Review of a minibinder against a ribbon-helix-helix protein CopG domain-containing protein

The starting design is a 65-residue minibinder that lays two helices across a mostly helical site on its target, a ribbon-helix-helix protein CopG domain-containing protein.

Target sequence: MPLLSEDQLAAEAEKRGTYRLVGVTTKLSPREVADIERLAKRRGQQRGELIRRLILDELSRDGGEPTASAELSEIVGLRLMLMNVLKPLAAGQKLTPEVFDGIMTEVKKRKKSVAIEARLEAERA

Starting design: SLSKEELKAIFIEELVVLIHTTKDFLSPEFKEKMLQFGAERAVRAFGGEVTYEEAYAYAARVMAQ

This is the structural model for those sequences.
């Protein structure tokens, strides 16, 4: 019988599941590798991070959970930034670096949920 | 539902509106932060079609208008 409780075993399993422990290999043509390198350079990402991000993005789409698309979420992010910058300016307040950084953080945090709600509201109209 | 091309057009319009509406009220430091913000959003949404550098350059051109 293990010394760990069932809760401790579950927590340990979840923790290990988040580690990047497994390498996955495939072979690509020299041209395909060159194309991936160009894409990584265009996006300002290392090749390994680009590959991982592409895999995770595809898994998210295939997972079937309804979410706002990345495109819609980022559009909402632009709109939220606009609204949050305009409010203090309309009130005559100064935009300090701390205020601006706080706005940016809140926009990044809320954009997906706001995008989902906006899509649902538009469907009701 | 909207196509990816329609979403891109909407994104560009929102970016232009954001920059044009706010630029006259932003210090040079905040203009730089806004350009970085816009470019990051573009790459997160359309990174297979645009690089950060391309998006930043576009946003900078819009800011200069």
């Amino acid at each position: 019988m293990p010394l760990l409780s069932e809760d401790q075993l579950a927590a340990e399993a979840e923790k290990r599941g988040t580690y990047r422990l497994v390498g996955v290999t495939t072979k690509l043509s020299p041209r395909e590798v060159a194309d991936i390198e160009r894409l990584a350079k265009r996006r300002g990402q290392q090749r390994g991070e680009l590959i991982r991000r592409l895999i995770l993005d595809e898994l998210s789409r295939d997972g079937g959970e309804p979410t706002a698309s990345a495109e819609l979420s980022e559009i909402v992010g632009l709109r939220l930034m606009l609204m949050n910058v305009l409010k203090p300016l309309a009130a005559g307040q100064k935009l300090t670096p701390e205020v601006f950084d706080g706005i940016m953080t809140e926009v990044k945090k809320r954009k997906k949920s706001v995008a989902i709600e906006a899509r649902l509201e538009a469907e009701r109209a | 539902s909207l196509s990816k091309e329609e979403l891109k057009a909407i994104f560009i319009e929102e970016l232009v509106v954001l920059i044009h509406t706010t630029k006259d009220f932003l210090s040079p430091e905040f203009k730089e932060k806004m350009l970085q913000f816009g470019a990051e959003r573009a790459v997160r949404a359309f990174g297979g079609e645009v690089t950060y550098e391309e998006a930043y350059a576009y946003a900078a051109r819009v800011m200069a208008q």

The binder's first helix runs along a hydrophobic strip formed by target I75, L78, L82, V85 and L89. Its second covers target M81, F100 and M104 and forms salt bridges with target E74, D101 and K108. Every structure and every effect on binding described here is computed, not measured.

1. The first candidate makes the substitution M34I in the second helix, where methionine rests against target M81 and F100. The change is predicted to be beneficial, and this design becomes the current lead. Isoleucine keeps only the M81 contact, while binder F37 gains one with target G77. A stiffer side chain may help its neighbours settle, though other contacts are lost.

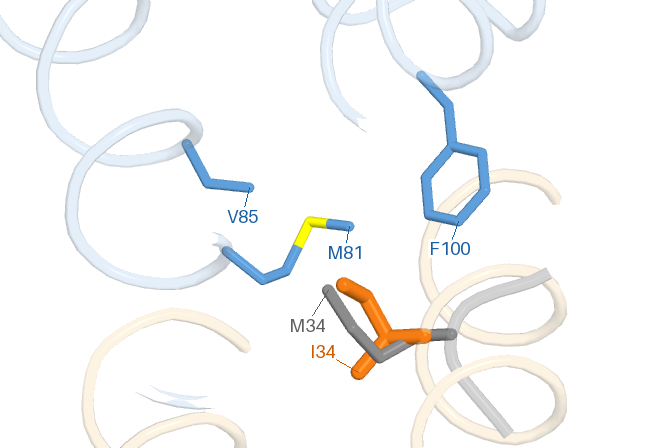
M34I beside target M81, V85 and F100, with the old side chain gray, the new one orange and target residues blue. Here and below, any dashes link polar atoms that lie close in one sampled model; some don't hold up in repeat predictions, and the text doesn't count them.

2. F30Q replaces a binder ring that touches target V85, L95, T96 and F100. The candidate is expected to be a stronger binder and is carried forward. Glutamine stays against F100 and hydrogen-bonds to the backbone of L95. Loops often leave backbone groups unpaired, which may explain why an amide suits this spot.

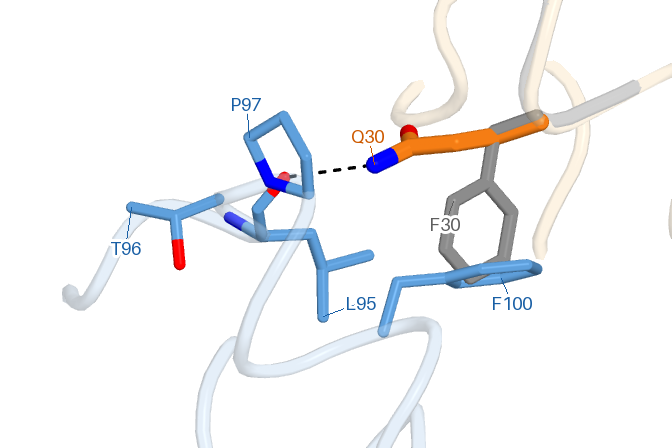
F30Q near target L95, T96, P97 and F100, with the old binder laid onto the new pose.

3. I34M restores methionine where isoleucine now touches both target M81 and F100. The reversal is predicted to be neutral, so I34 stays. Methionine reaches the same two residues, suggesting that either hydrophobic side chain serves once binder Q30 is present.

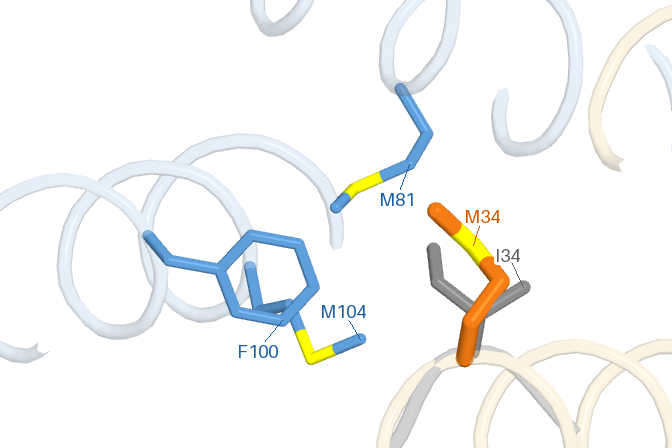
I34M beside target M81, F100 and M104.

4. R44Y, late in the second helix, replaces an arginine that forms a salt bridge with target E74 and lies near the like-charged target K111. It is predicted to be severely damaging. Tyrosine still touches E74 but cannot pair with its charge, a loss that probably outweighs any relief from repulsion.

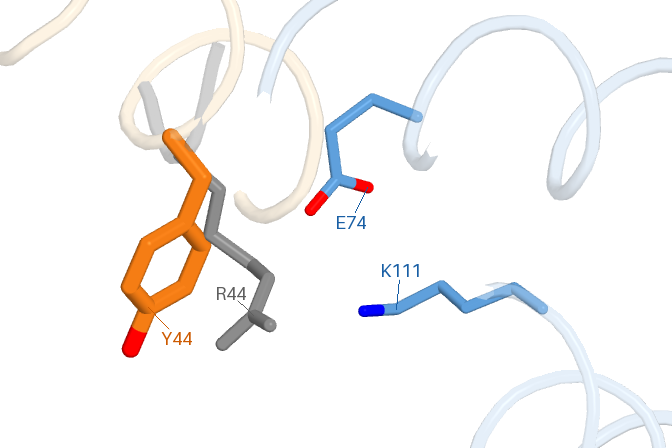
R44Y with target E74 and K111.

5. F37I alters the middle of the second helix, where the ring nests among target G77, L78, M81, M104, V107 and K108. A much weaker binder is expected. Isoleucine reaches only M81 and M104, and seems too short to span the space between the two target helices.

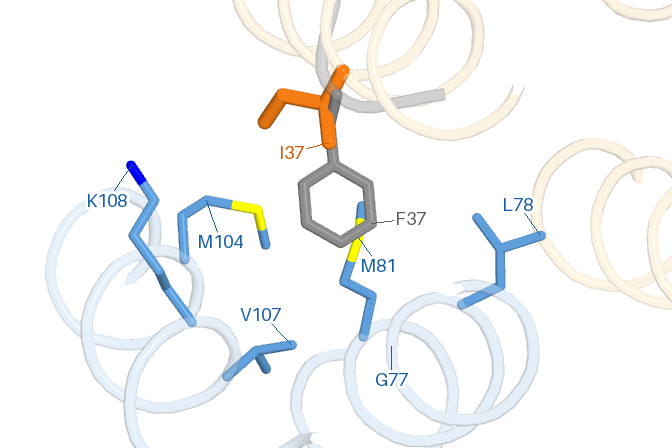
F37I among target G77, L78, M81, M104, V107 and K108.

6. This candidate combines F11V and I34V. Binder F11 lies against target I75 and L78, and I34 against target M81 and F100. Together they are predicted to be strongly deleterious. The valines keep only I75 and F100, respectively. Thinner hydrophobic packing is the likely cause, but neither substitution can be singled out.

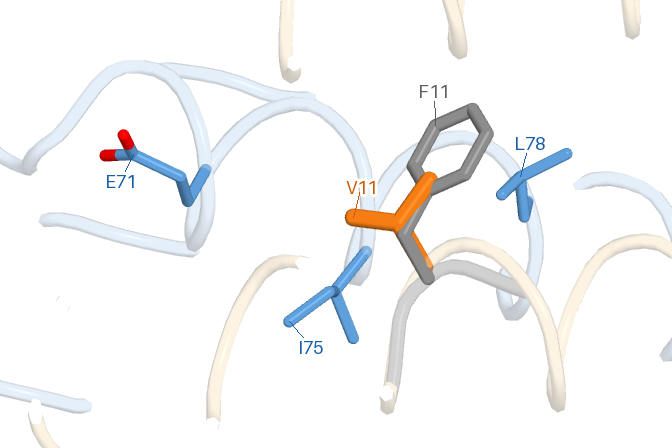
F11V near target E71, I75 and L78, with the old binder laid onto the new pose.

7. L26F changes a residue in the loop between the binder's interface helices, where leucine touches target F100. The prediction is that it is highly damaging. Phenylalanine keeps F100 and adds target V85, so the contacts do not explain the result. The ring may be too bulky for the turn.

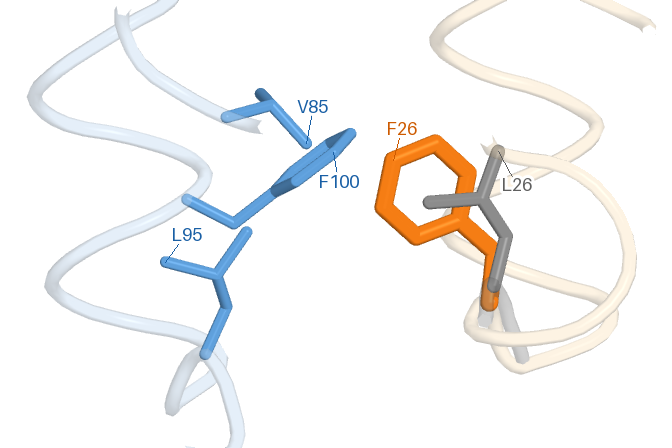
L26F beside target V85, L95 and F100.

8. R44W puts tryptophan in place of the arginine paired with target E74. This candidate is expected to be a far weaker binder. The ring touches target Q45 and E74, and binder G47 gains a backbone hydrogen bond to target R43. These additions apparently cannot replace a polar interaction with E74.

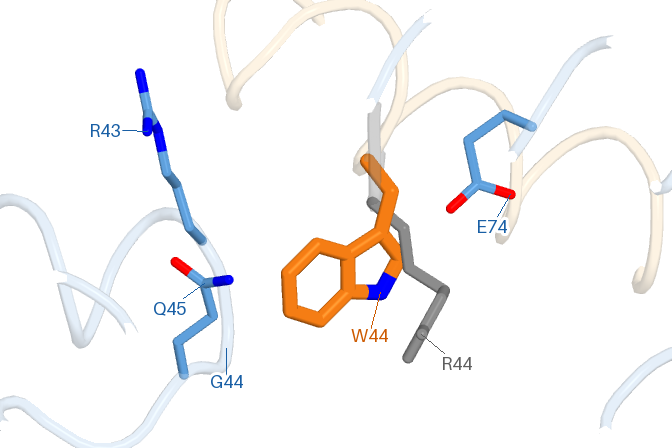
R44W near target R43, G44, Q45 and E74, with the old binder laid onto the new pose.

9. Q36R and R41S come together on the second helix. Binder Q36 has no lasting target contact, while R41 touches target L78, pairs with E74 and sits near K108 and K111. The pair is predicted to be advantageous and joins the current lead. R36 likewise finds no steady partner, and S41 hydrogen-bonds to E74. Serine may ease repulsion from the lysines while still engaging the acid, although neither substitution is tested alone.

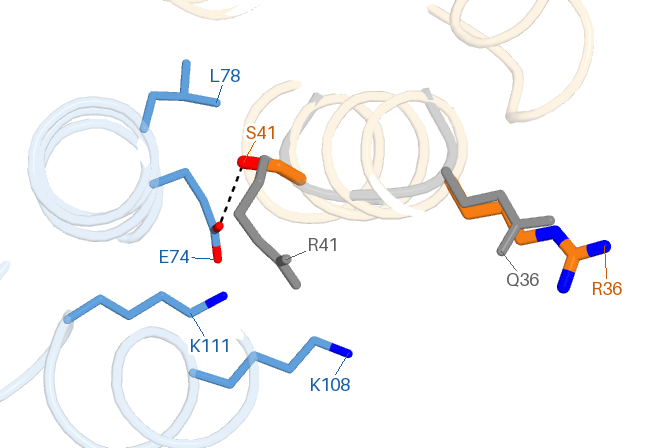
R41S and Q36R, with target E74, L78, K108 and K111.

10. Q30D exchanges the glutamine bonded to the backbone of target L95 for aspartate. The effect is predicted to be deleterious. Contact with target F100 survives but the hydrogen bond goes, plausibly because aspartate is shorter and has no side-chain hydrogen to donate.

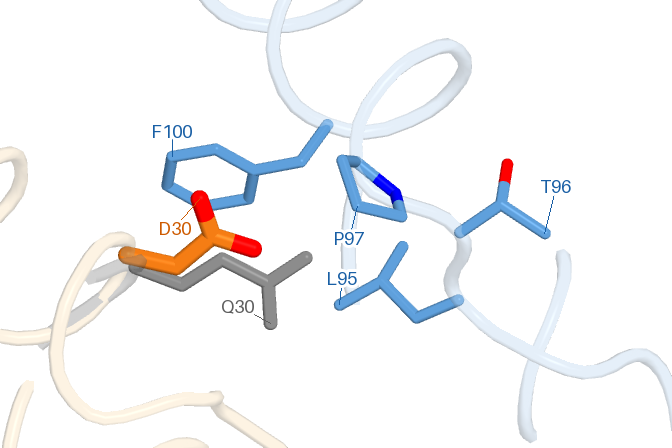
Q30D near target L95, T96, P97 and F100.

11. E40D shortens a second-helix glutamate that now only grazes target K108. It is predicted to be neutral and is not kept. Aspartate makes no steady target contact, so there was probably little to lose.

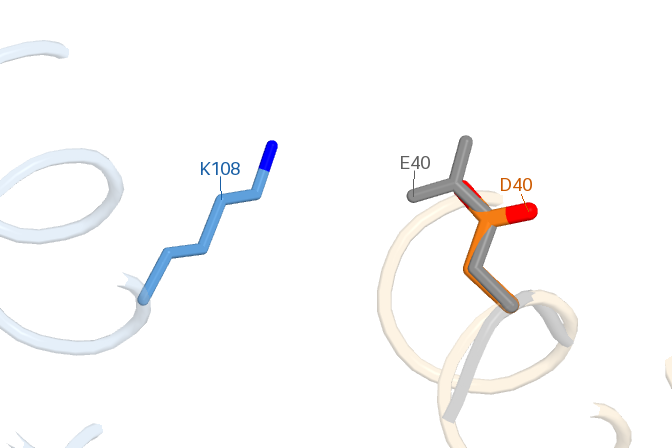
E40D near target K108.

12. E14K reverses the charge of a first-helix residue that lies against target L78 and forms a salt bridge with R79. The substitution is predicted to be tolerated, leaving the current lead unchanged. Lysine retains only L78, which suggests that the bridge contributes little.

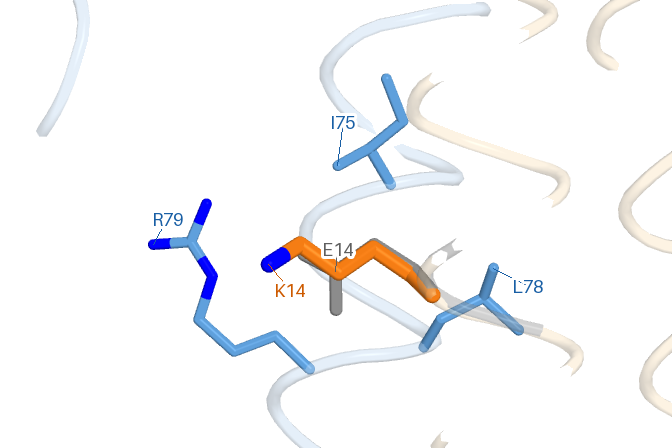
E14K beside target I75, L78 and R79.

13. F11Y adds a hydroxyl to the binder ring lying on target E74, I75 and L78. Binding is expected to be about the same, and F11 stays. Tyrosine touches the same residues, consistent with the ring doing the work.

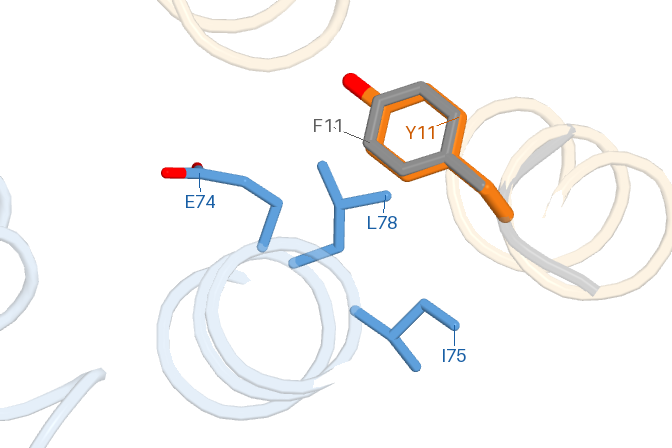
F11Y near target E74, I75 and L78, with the old binder laid onto the new pose.

14. E14Q removes the charge from the glutamate paired with target R79. The predicted effect is neutral, so it is not adopted. Glutamine lies against target L78 and R79 without a salt bridge, again implying that the charge is dispensable.

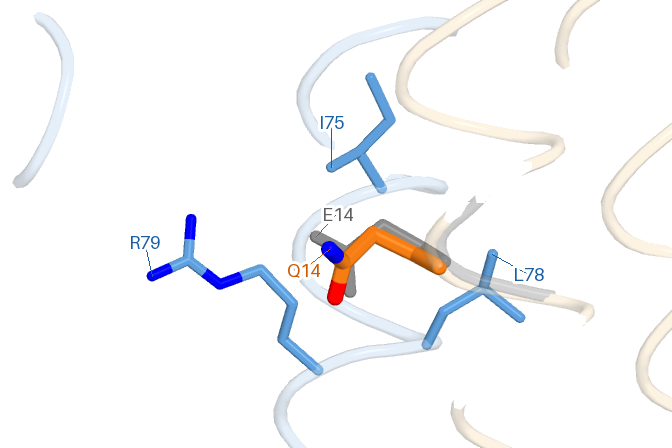
E14Q beside target I75, L78 and R79.

15. A45V enlarges a residue near the end of the second helix that touches target E71 and E74. It is predicted to be tolerated, without a gain, and A45 remains. Valine keeps both contacts, so the extra bulk seems to fit but finds no new partner.

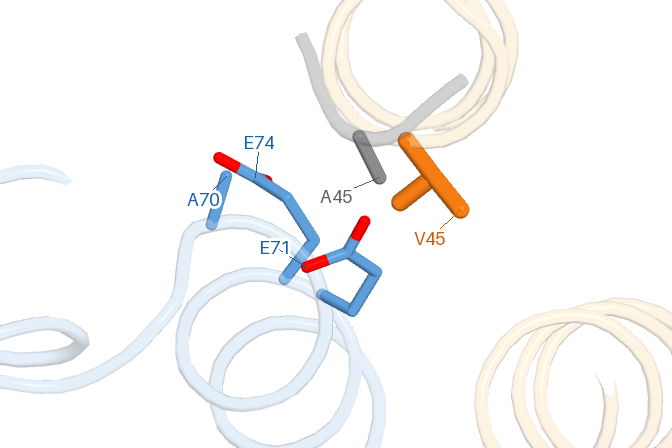
A45V with target A70, E71 and E74.

16. This candidate pairs K33R with R44H. Binder K33 touches target F100 and M104 and forms a salt bridge with D101, while R44 forms one with target E74. The combination is predicted to be neutral and is set aside. R33 keeps F100 and the D101 bridge, and H44 touches target A70 and hydrogen-bonds to E74. That bond may supply what tyrosine and tryptophan lacked, though the accompanying substitution and the changed lead blur the comparison.

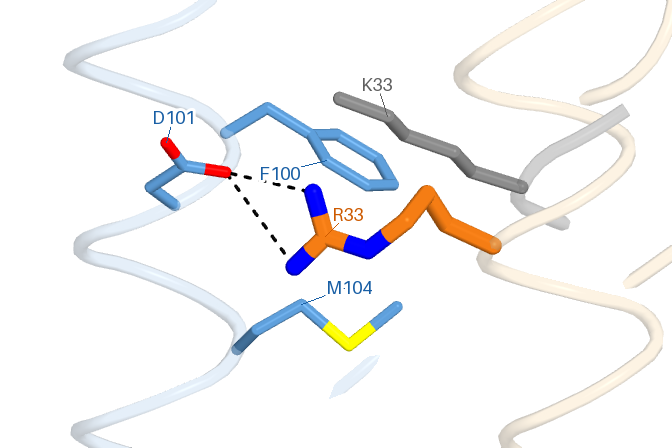
K33R beside target F100, D101 and M104.

17. Q30S puts serine where glutamine touches target F100 and bonds to the L95 backbone. A weaker binder is expected. Only the F100 contact remains. Serine can donate a hydrogen bond but probably cannot reach the loop, so length appears to matter.

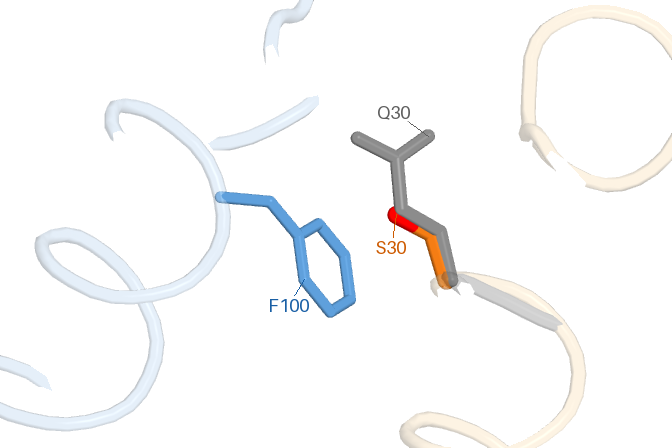
Q30S near target F100, with the old binder laid onto the new pose.

18. L18N places an amide on the first helix, where leucine meets target M81 and L82. It is predicted to be damaging. Asparagine keeps L82 and hydrogen-bonds to the backbone of target L78, but loses M81. The bond probably does not repay the cost of burying a polar group in this hydrophobic patch.

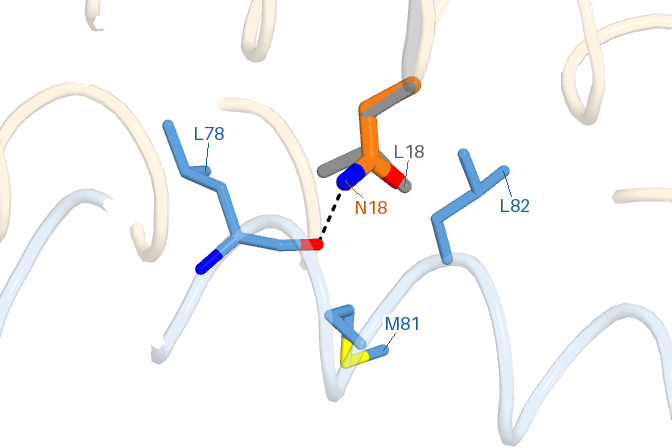
L18N among target L78, M81 and L82.

19. F37V replaces the ring seated among target G77, L78, M81, M104, V107 and K108. The substitution is predicted to be deleterious. Valine touches only M81, and binder K33 loses its bridge to target D101. As with isoleucine, a small branched side chain seems to leave the pocket underfilled.

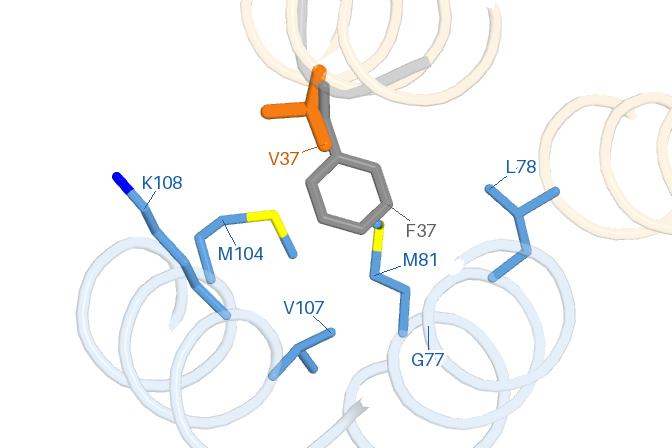
F37V among target G77, L78, M81, M104, V107 and K108.

The best design overall is candidate 9, which carries F30Q, M34I, Q36R and R41S. Its interface is modelled with confidence, and it is expected to be a much stronger binder than the starting design.

Final sequence: SLSKEELKAIFIEELVVLIHTTKDFLSPEQKEKILRFGAESAVRAFGGEVTYEEAYAYAARVMAQ

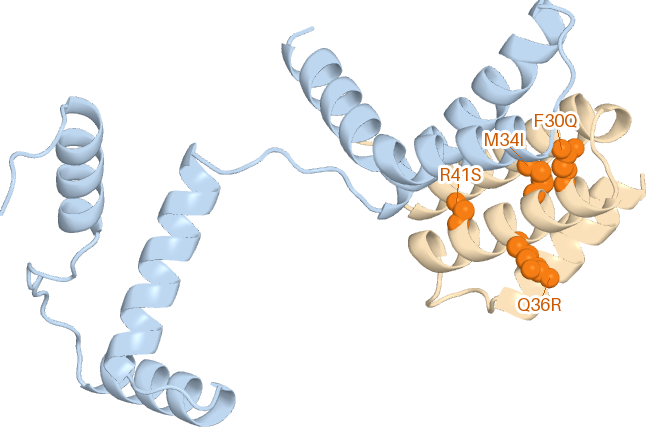
The final complex, with the target pale blue, the binder pale orange and side chains that differ from the start as orange spheres.

The predictions favor a hydrophobic centre over target L78, M81, L82, F100 and M104. On the binder, that means phenylalanine at 37, leucine at 18, isoleucine or methionine at 34 and probably an aromatic ring at 11. At the edges they favor well-placed polar groups: glutamine at 30 to reach the backbone of target L95, and a residue at 44 that bonds to target E74, either arginine or possibly histidine. Serine at 41 also engages E74, though its predicted benefit is seen only together with binder R36.

Binder positions 14, 40 and 45 appear permissive for the substitutions tried. The predictions argue against small branched residues at 37, valine at both 11 and 34, asparagine at 18, phenylalanine at 26, short polar residues at 30, and tyrosine or tryptophan at 44.